Tuning a minibinder against a Bacteroidota alpha/beta hydrolase

The starting design is a 64-residue minibinder that rests mainly its second and third helices against the target, an alpha/beta hydrolase from Bacteroidota. All structures and binding changes here are computed, not measured.

Target sequence: MKIIQHPSGDDFIAEIIGEGLIIQSEEEAKNLLMTIRFEGSDRLILYQKNITADFFDLSTKLAGNVLQHFSNFRAQLAIVGSFENIVSQSLQDFIYESNKGKRVYFAESLDEALKALS

Starting design: MTPYEIMRIKLAEATAPNATEAAKEEFQRVFLAFVDGGELTSEERHAILDELQEAQREKRRAAQ

The predicted pose of the binder on its target:
Amino acid sequence: MKIIQHPSGDDFIAEIIGEGLIIQSEEEAKNLLMTIRFEGSDRLILYQKNITADFFDLSTKLAGNVLQHFSNFRAQLAIVGSFENIVSQSLQDFIYESNKGKRVYFAESLDEALKALS
Amino acid sequence: MTPYEIMRIKLAEATAPNATEAAKEEFQRVFLAFVDGGELTSEERHAILDELQEAQREKRRAAQ
Repeated sequence: MKIIQHPSGDDFIAEIIGEGLIIQSEEEAKNLLMTIRFEGSDRLILYQKNITADFFDLSTKLAGNVLQHFSNFRAQLAIVGSFENIVSQSLQDFIYESNKGKRVYFAESLDEALKALS
Repeated sequence: MTPYEIMRIKLAEATAPNATEAAKEEFQRVFLAFVDGGELTSEERHAILDELQEAQREKRRAAQ
């Protein structure tokens, strides 16, 4: 796992680079959040390909639990991926509402993610 | 000692200029355990996080 630091304000936004799944459970999300906190950031960028598909199945409650942990730890997450062809209405609604807040943002590019977390 | 007092000590050890990786790992392990166990109020959790963030900002400023 590699961290690219994007300067922003007094801190930086942490872009997480890696192969395979980085987040497979809410415990892994909490651990990553704290690891990045010790690097000096509370704003993370992850790529959709590095997150278990279960996150995007709302019936698993993983997305809701991760959002709650980011809220409890006053941290932000942007997920870069492709969200144009989502069939699930509940997932579409979740993304729409999530993008209005400041905890988890679904972006279609790195530049969009960086802007959202700035 | 209360959980909060324990976290204050571990935070100081984990953010010291020459803090070991073991000290950082111990802080993370205990902090997450206390948060999961409901042993810290929201105010206490946020105070610990704020101080950790400020310590990292100070390190960056000193390196510039």

Binder Ala14, Lys24, Phe27 and Leu52 gather around target Phe38, while binder Phe31, Leu32 and Leu49 cover target Met34 and Phe73. Further along helix 3, Gln53, Arg57 and Arg60 make polar contacts with target Asp11. Each variant is built on the template, the best design so far.

1. If Leu52 to Asp is made in helix 3, does binding suffer? Result: Yes, predicted binding suffers greatly. Leucine lies against target Arg37 and Phe38, whereas aspartate hardly reaches either. A short, charged side chain probably makes a poor neighbour for the aromatic ring, and no salt bridge to the arginine compensates.

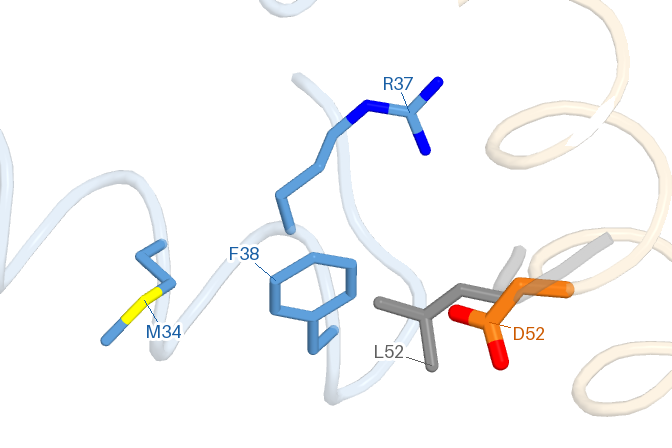
Leu52 to Asp, with the old side chain in gray, the new in orange, and target Met34, Arg37 and Phe38 in blue. Dashes in these pictures mark polar contacts in a single prediction; a bond that most other predictions lack is treated as absent in the text.

2. What do Ala14 to Thr in helix 1 and Leu49 to Ile in helix 3 do to binding? Result: They severely impair modelled binding. Threonine still meets target Phe38, but isoleucine keeps only target Phe73, losing Met34 and Arg37. Branching nearer the backbone may fit badly here, though the pairing leaves the blame unsettled.

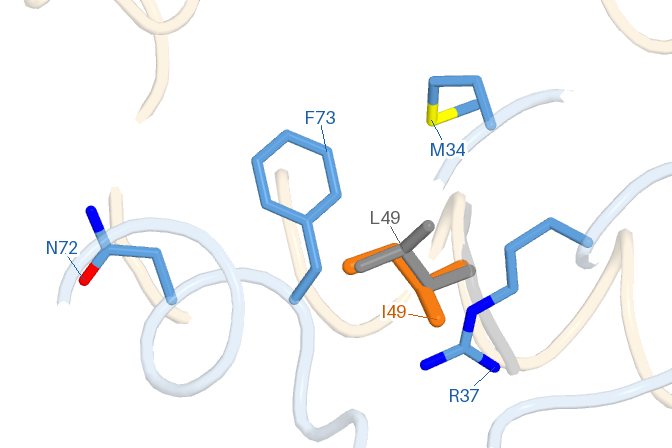
Leu49 to Ile beside target Met34, Arg37, Asn72 and Phe73.

3. Is there any benefit from Phe31 to Tyr in helix 2 with Leu52 to Tyr? Result: None, the pair is a large predicted liability. Binder Tyr31 trades target Phe73 for Phe38, and binder Tyr52 loses target Arg37. Added bulk and hydroxyl groups may disturb this nonpolar patch, and either edit could be responsible.

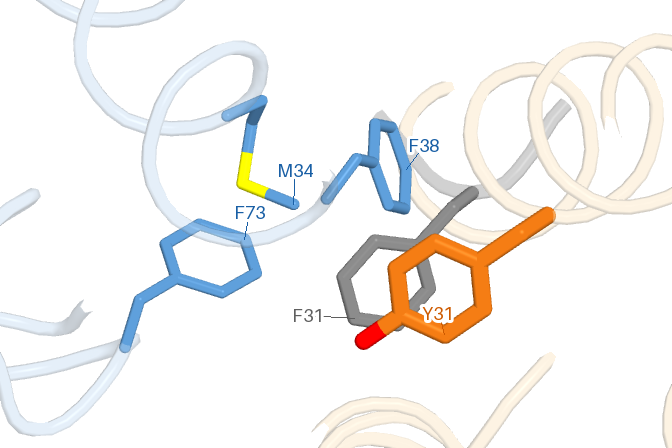
Phe31 to Tyr near target Met34, Phe38 and Phe73.

4. Does the Leu49 to His variant lose or gain affinity relative to the template? Result: It loses a great deal of predicted affinity. Leucine nestles among target Met34, Arg37 and Phe73, but with histidine the binder cannot be placed reliably. A polar ring plausibly suits these surroundings poorly.

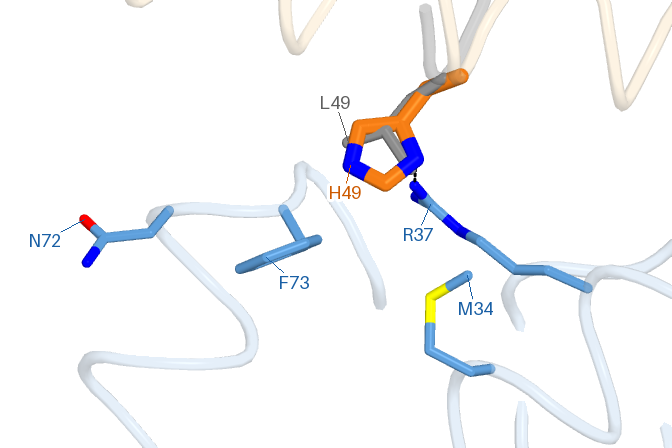
Leu49 to His with target Met34, Arg37, Asn72 and Phe73.

5. Would Gln56 to Asn with Arg57 to Tyr, both in helix 3, be a step backward? Result: Yes, computed binding worsens sharply. Asparagine leaves target Phe38 and hydrogen bonds to the backbone of target Arg37. Tyrosine finds no lasting partner, forfeiting the salt bridge to target Asp11. That lost charge pair is a plausible cause, though not an isolated one.

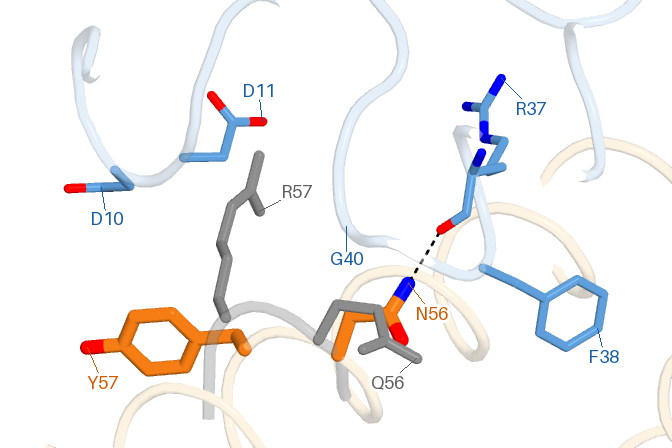
Gln56 to Asn and Arg57 to Tyr near target Asp11, Arg37, Phe38 and Gly40.

6. If Leu49 to Asn is made, does binding suffer? Result: Yes, it is predicted to suffer badly. No dependable arrangement of the complex emerges, so there are no new contacts to read. A small amide presumably cannot replace leucine's nonpolar surface against target Met34, Arg37 and Phe73.

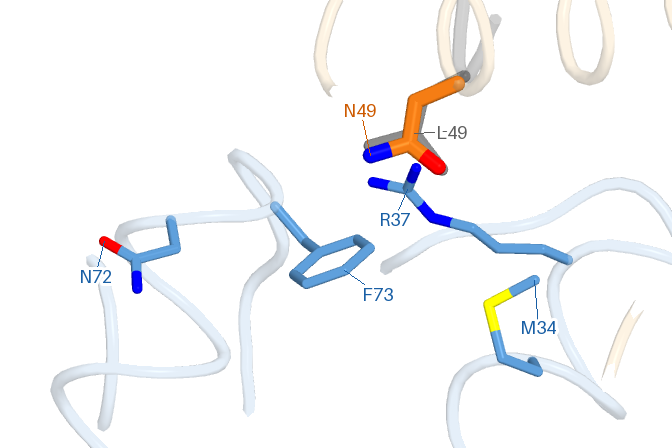
Leu49 to Asn alongside target Met34, Arg37, Asn72 and Phe73.

7. What does Ser42 to Gln, early in helix 3, do to binding? Result: It leaves predicted binding essentially unchanged, and the template stays. Neither side chain holds on to the target, which probably explains the indifference, despite some shifting of contacts elsewhere.

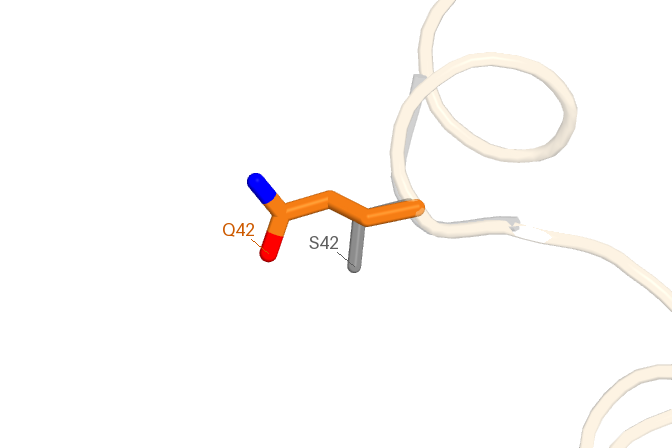
Ser42 to Gln, with no target residue near enough to draw.

8. Is there any benefit from Gln53 to Lys in helix 3? Result: No predicted benefit, and no harm. Glutamine's hydrogen bonds to target Asp11, Arg37 and the Gly40 backbone give way to a salt bridge with target Asp42. Binder Arg57 also loses its bridge to target Asp11. Gain and losses may cancel, and the edit is not kept.

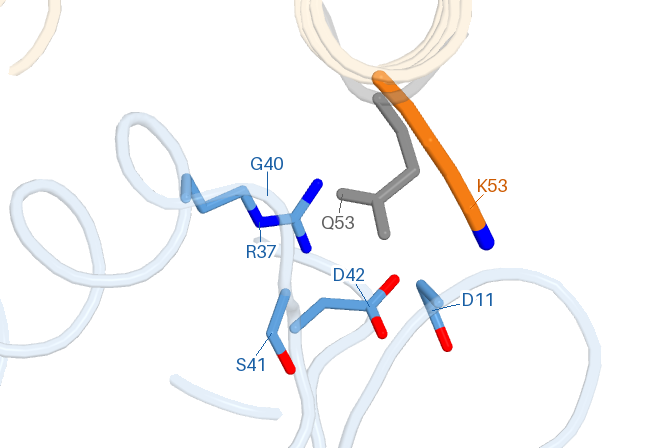
Gln53 to Lys among target Asp11, Arg37, Gly40 and Asp42.

9. Does the Gln56 to Lys variant lose or gain affinity? Result: Neither, as modelled, so the template stands. The side chain stays on target Gly40 and moves from target Phe38 to Glu39, without forming a salt bridge. Lysine's long chain seems to offer comparable packing.

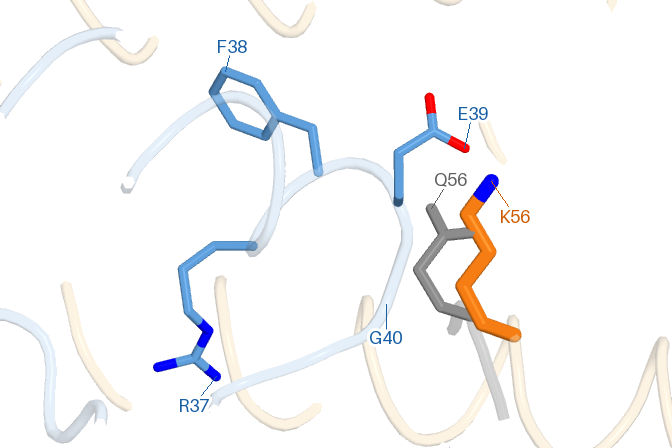
Gln56 to Lys beside target Phe38, Glu39 and Gly40.

10. Would Ala14 to Tyr with Arg45 to Leu, in helix 3, be a step backward? Result: No, predicted binding stands still, and neither edit is kept. Tyrosine only grazes target Phe38, which alanine touches steadily. Leucine exchanges arginine's hydrogen bond to the target Asn72 backbone for contact with target Phe73. That bond may be dispensable, although the edits could offset each other.

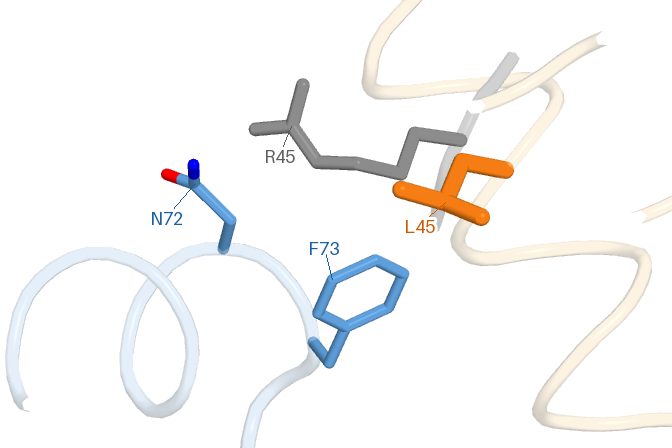
Arg45 to Leu near target Asn72 and Phe73.

11. If Lys24 to Leu and Asp36 to Leu are made in helix 2, does binding suffer? Result: Yes, modelled binding suffers heavily. In the template, lysine lies on target Phe38, and aspartate pairs with target Lys30 while close to the like-charged target Glu27. The variant has no trustworthy placement. Losing the salt bridge may outweigh any relief from repulsion, but either edit could be at fault.

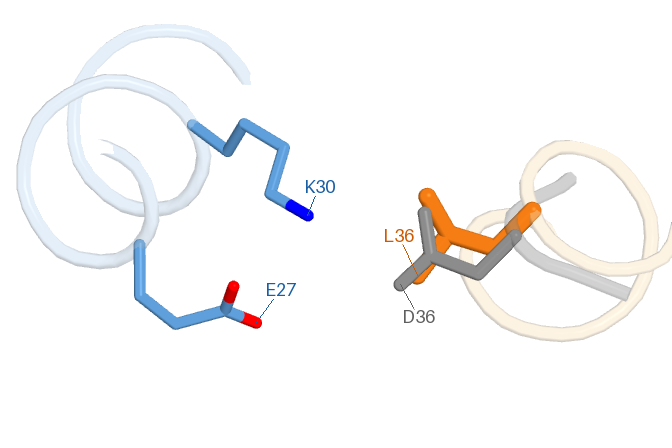
Asp36 to Leu with target Glu27 and Lys30.

12. What does Leu49 to Met do to binding? Result: It strongly impairs predicted binding. Methionine retains target Arg37 and Phe73 but misses target Met34, and binder His46 loses its hydrogen bonds to target Asn72 and Arg74. New hydrogen bonds elsewhere do not make up the difference. The site apparently needs leucine's shape as well as its nonpolar character.

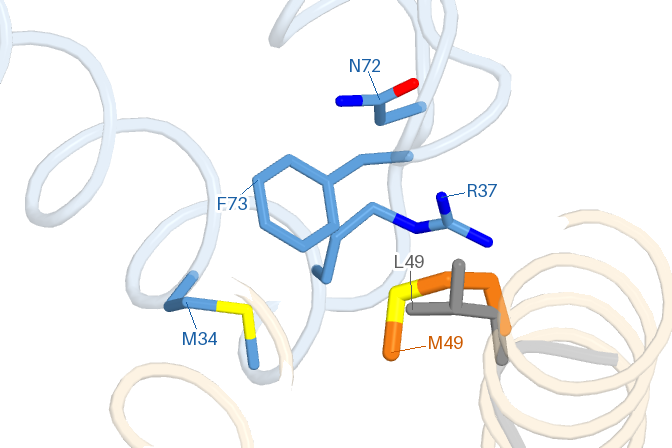
Leu49 to Met among target Met34, Arg37, Asn72 and Phe73.

13. Is there any benefit from Gln28 to Met in helix 2 with Leu52 to Val? Result: Yes, a predicted benefit, and this variant becomes the template. Methionine keeps glutamine's contact with target Met34 and adds target Phe38. Valine stays on that ring but gives up target Arg37. A flexible nonpolar chain spanning the patch is an appealing explanation, yet neither edit can claim the credit alone.

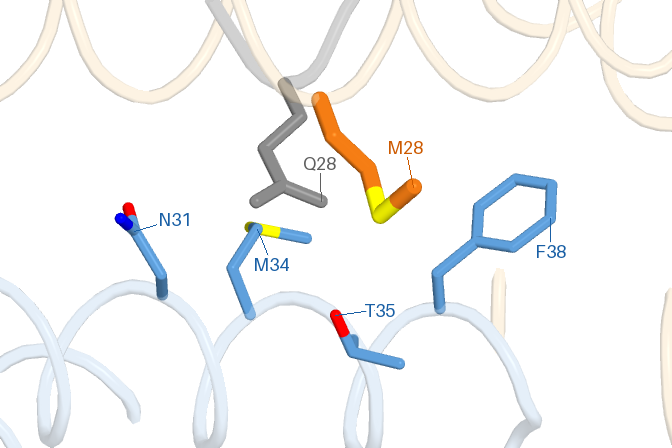
Gln28 to Met beside target Asn31, Met34, Thr35 and Phe38.

14. Does the Gln56 to Arg variant lose or gain affinity against this template? Result: Neither gain nor loss is predicted, so glutamine stays. Arginine lies along target Phe38, Glu39 and Gly40, but lacks the hydrogen bond that glutamine now makes to the target Phe38 backbone. This position appears tolerant of long polar side chains.

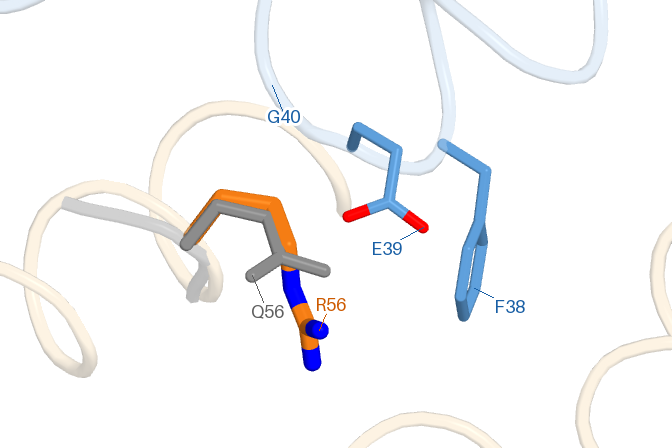
Gln56 to Arg alongside target Phe38, Glu39 and Gly40.

15. Would Asp36 to Trp with Gln53 to His be a step backward? Result: Yes, computed binding is far worse. The edits remove the binder's charged partner for target Lys30 and the amide that bonds to target Asp11 and Arg37. Rings may be poor substitutes, but the variant's position on the target is too uncertain to show why.

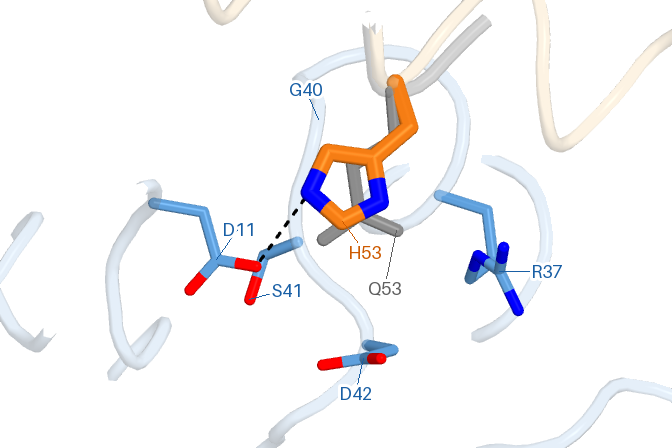
Gln53 to His near target Asp11, Arg37, Gly40 and Asp42.

16. If Met28 to Gln and Arg45 to Phe are made, does binding suffer? Result: Yes, predicted binding weakens. Glutamine hydrogen bonds to target Asn31 but lets go of target Phe38. Phenylalanine touches target Asn72 and Phe73 without arginine's hydrogen bond. This fits a useful role for binder Met28, though the second edit prevents a clean test.

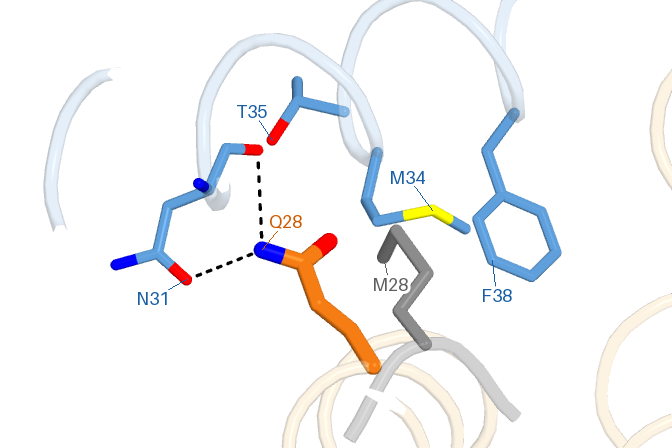
Met28 to Gln with target Asn31, Met34, Thr35 and Phe38.

17. What does Arg45 to Ser do to binding? Result: It enhances predicted binding and is carried into the template. Serine gives up arginine's hold on target Asn72 and makes no stable contact, while binder His46 regains its hydrogen bond to the backbone of that asparagine. A smaller neighbour may let the histidine settle, but the same bond returns in the weaker variant 16, so it cannot be the whole explanation.

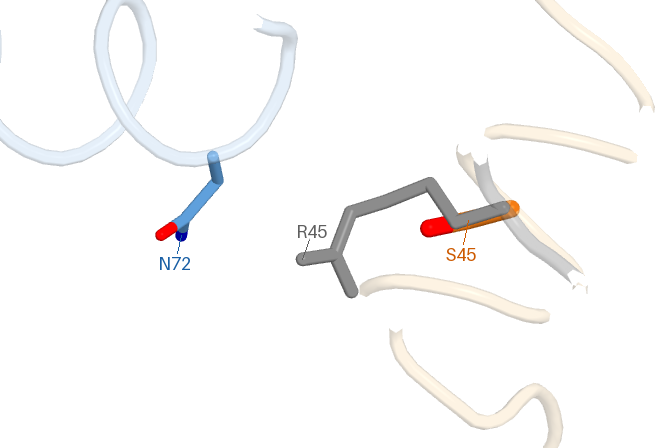
Arg45 to Ser beside target Asn72.

18. Is there any benefit from Gln53 to Arg? Result: None, it is a major predicted liability. Arginine replaces glutamine's hydrogen bonds with salt bridges to target Asp11 and Asp42, but brings its charge close to target Arg37. Binder Asp50 also loses its bridge to target Arg74. Since lysine is tolerated on the starting design, arginine's bulk and charge placement probably matter more than positive charge itself.

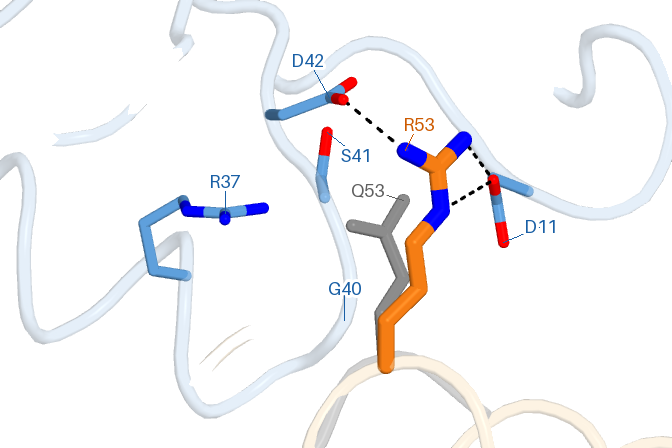
Gln53 to Arg among target Asp11, Arg37, Gly40 and Asp42.

19. Does Ser42 to Gln lose or gain affinity on the current template? Result: Neither, by prediction, and serine stays. Both side chains again lack a steady target partner, which suggests that this position contributes little.

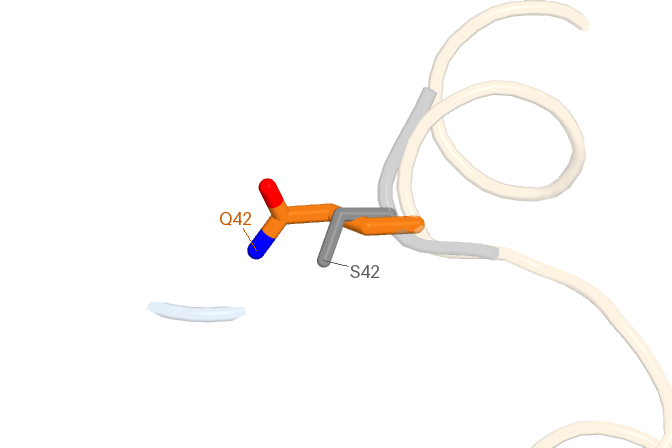
Ser42 to Gln, with no target residue within drawing distance.

The best design overall is variant 17, which carries Gln28 to Met, Arg45 to Ser and Leu52 to Val. It is predicted to bind far better than the start, with a confidently modelled interface.

Final design: MTPYEIMRIKLAEATAPNATEAAKEEFMRVFLAFVDGGELTSEESHAILDEVQEAQREKRRAAQ

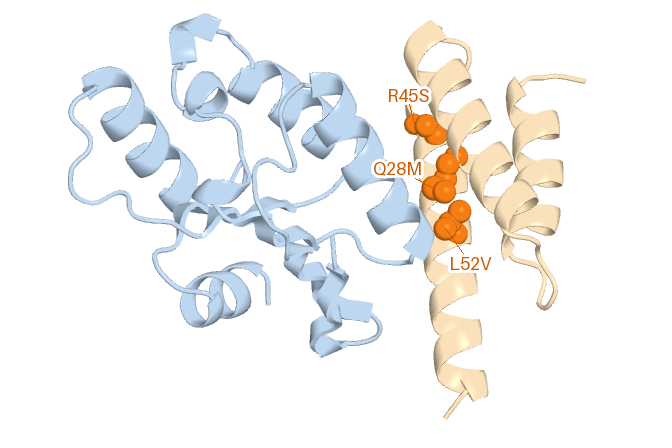
The whole final complex, with the target pale blue, the binder pale orange, and binder Met28, Ser45 and Val52 as orange spheres.

So what does this target want from a binder? The predictions favor closely fitted nonpolar cover over target Met34, Phe38 and Phe73. Binder Phe27, Met28, Phe31, Leu32, Leu49 and Val52 supply it, helped by Ala14 and Lys24. Leucine is preferred at binder position 49, where even methionine fares badly, and binder Met28 and Val52 are supported as a pair.

Around that patch, the predictions favor keeping the polar partners: binder Asp36 with target Lys30, binder His46 with target Asn72 and Arg74, binder Asp50 with target Arg74, and binder Gln53, Arg57 and Arg60 with target Asp11. On the binder, small serine does best at position 45, position 56 accepts long polar side chains, and position 42 seems indifferent.

They disfavor polar replacements at binder position 49, aspartate at 52 and arginine at 53. Paired edits also caution against tyrosines at 31 and 52, and against removing the charges at 36 or 57.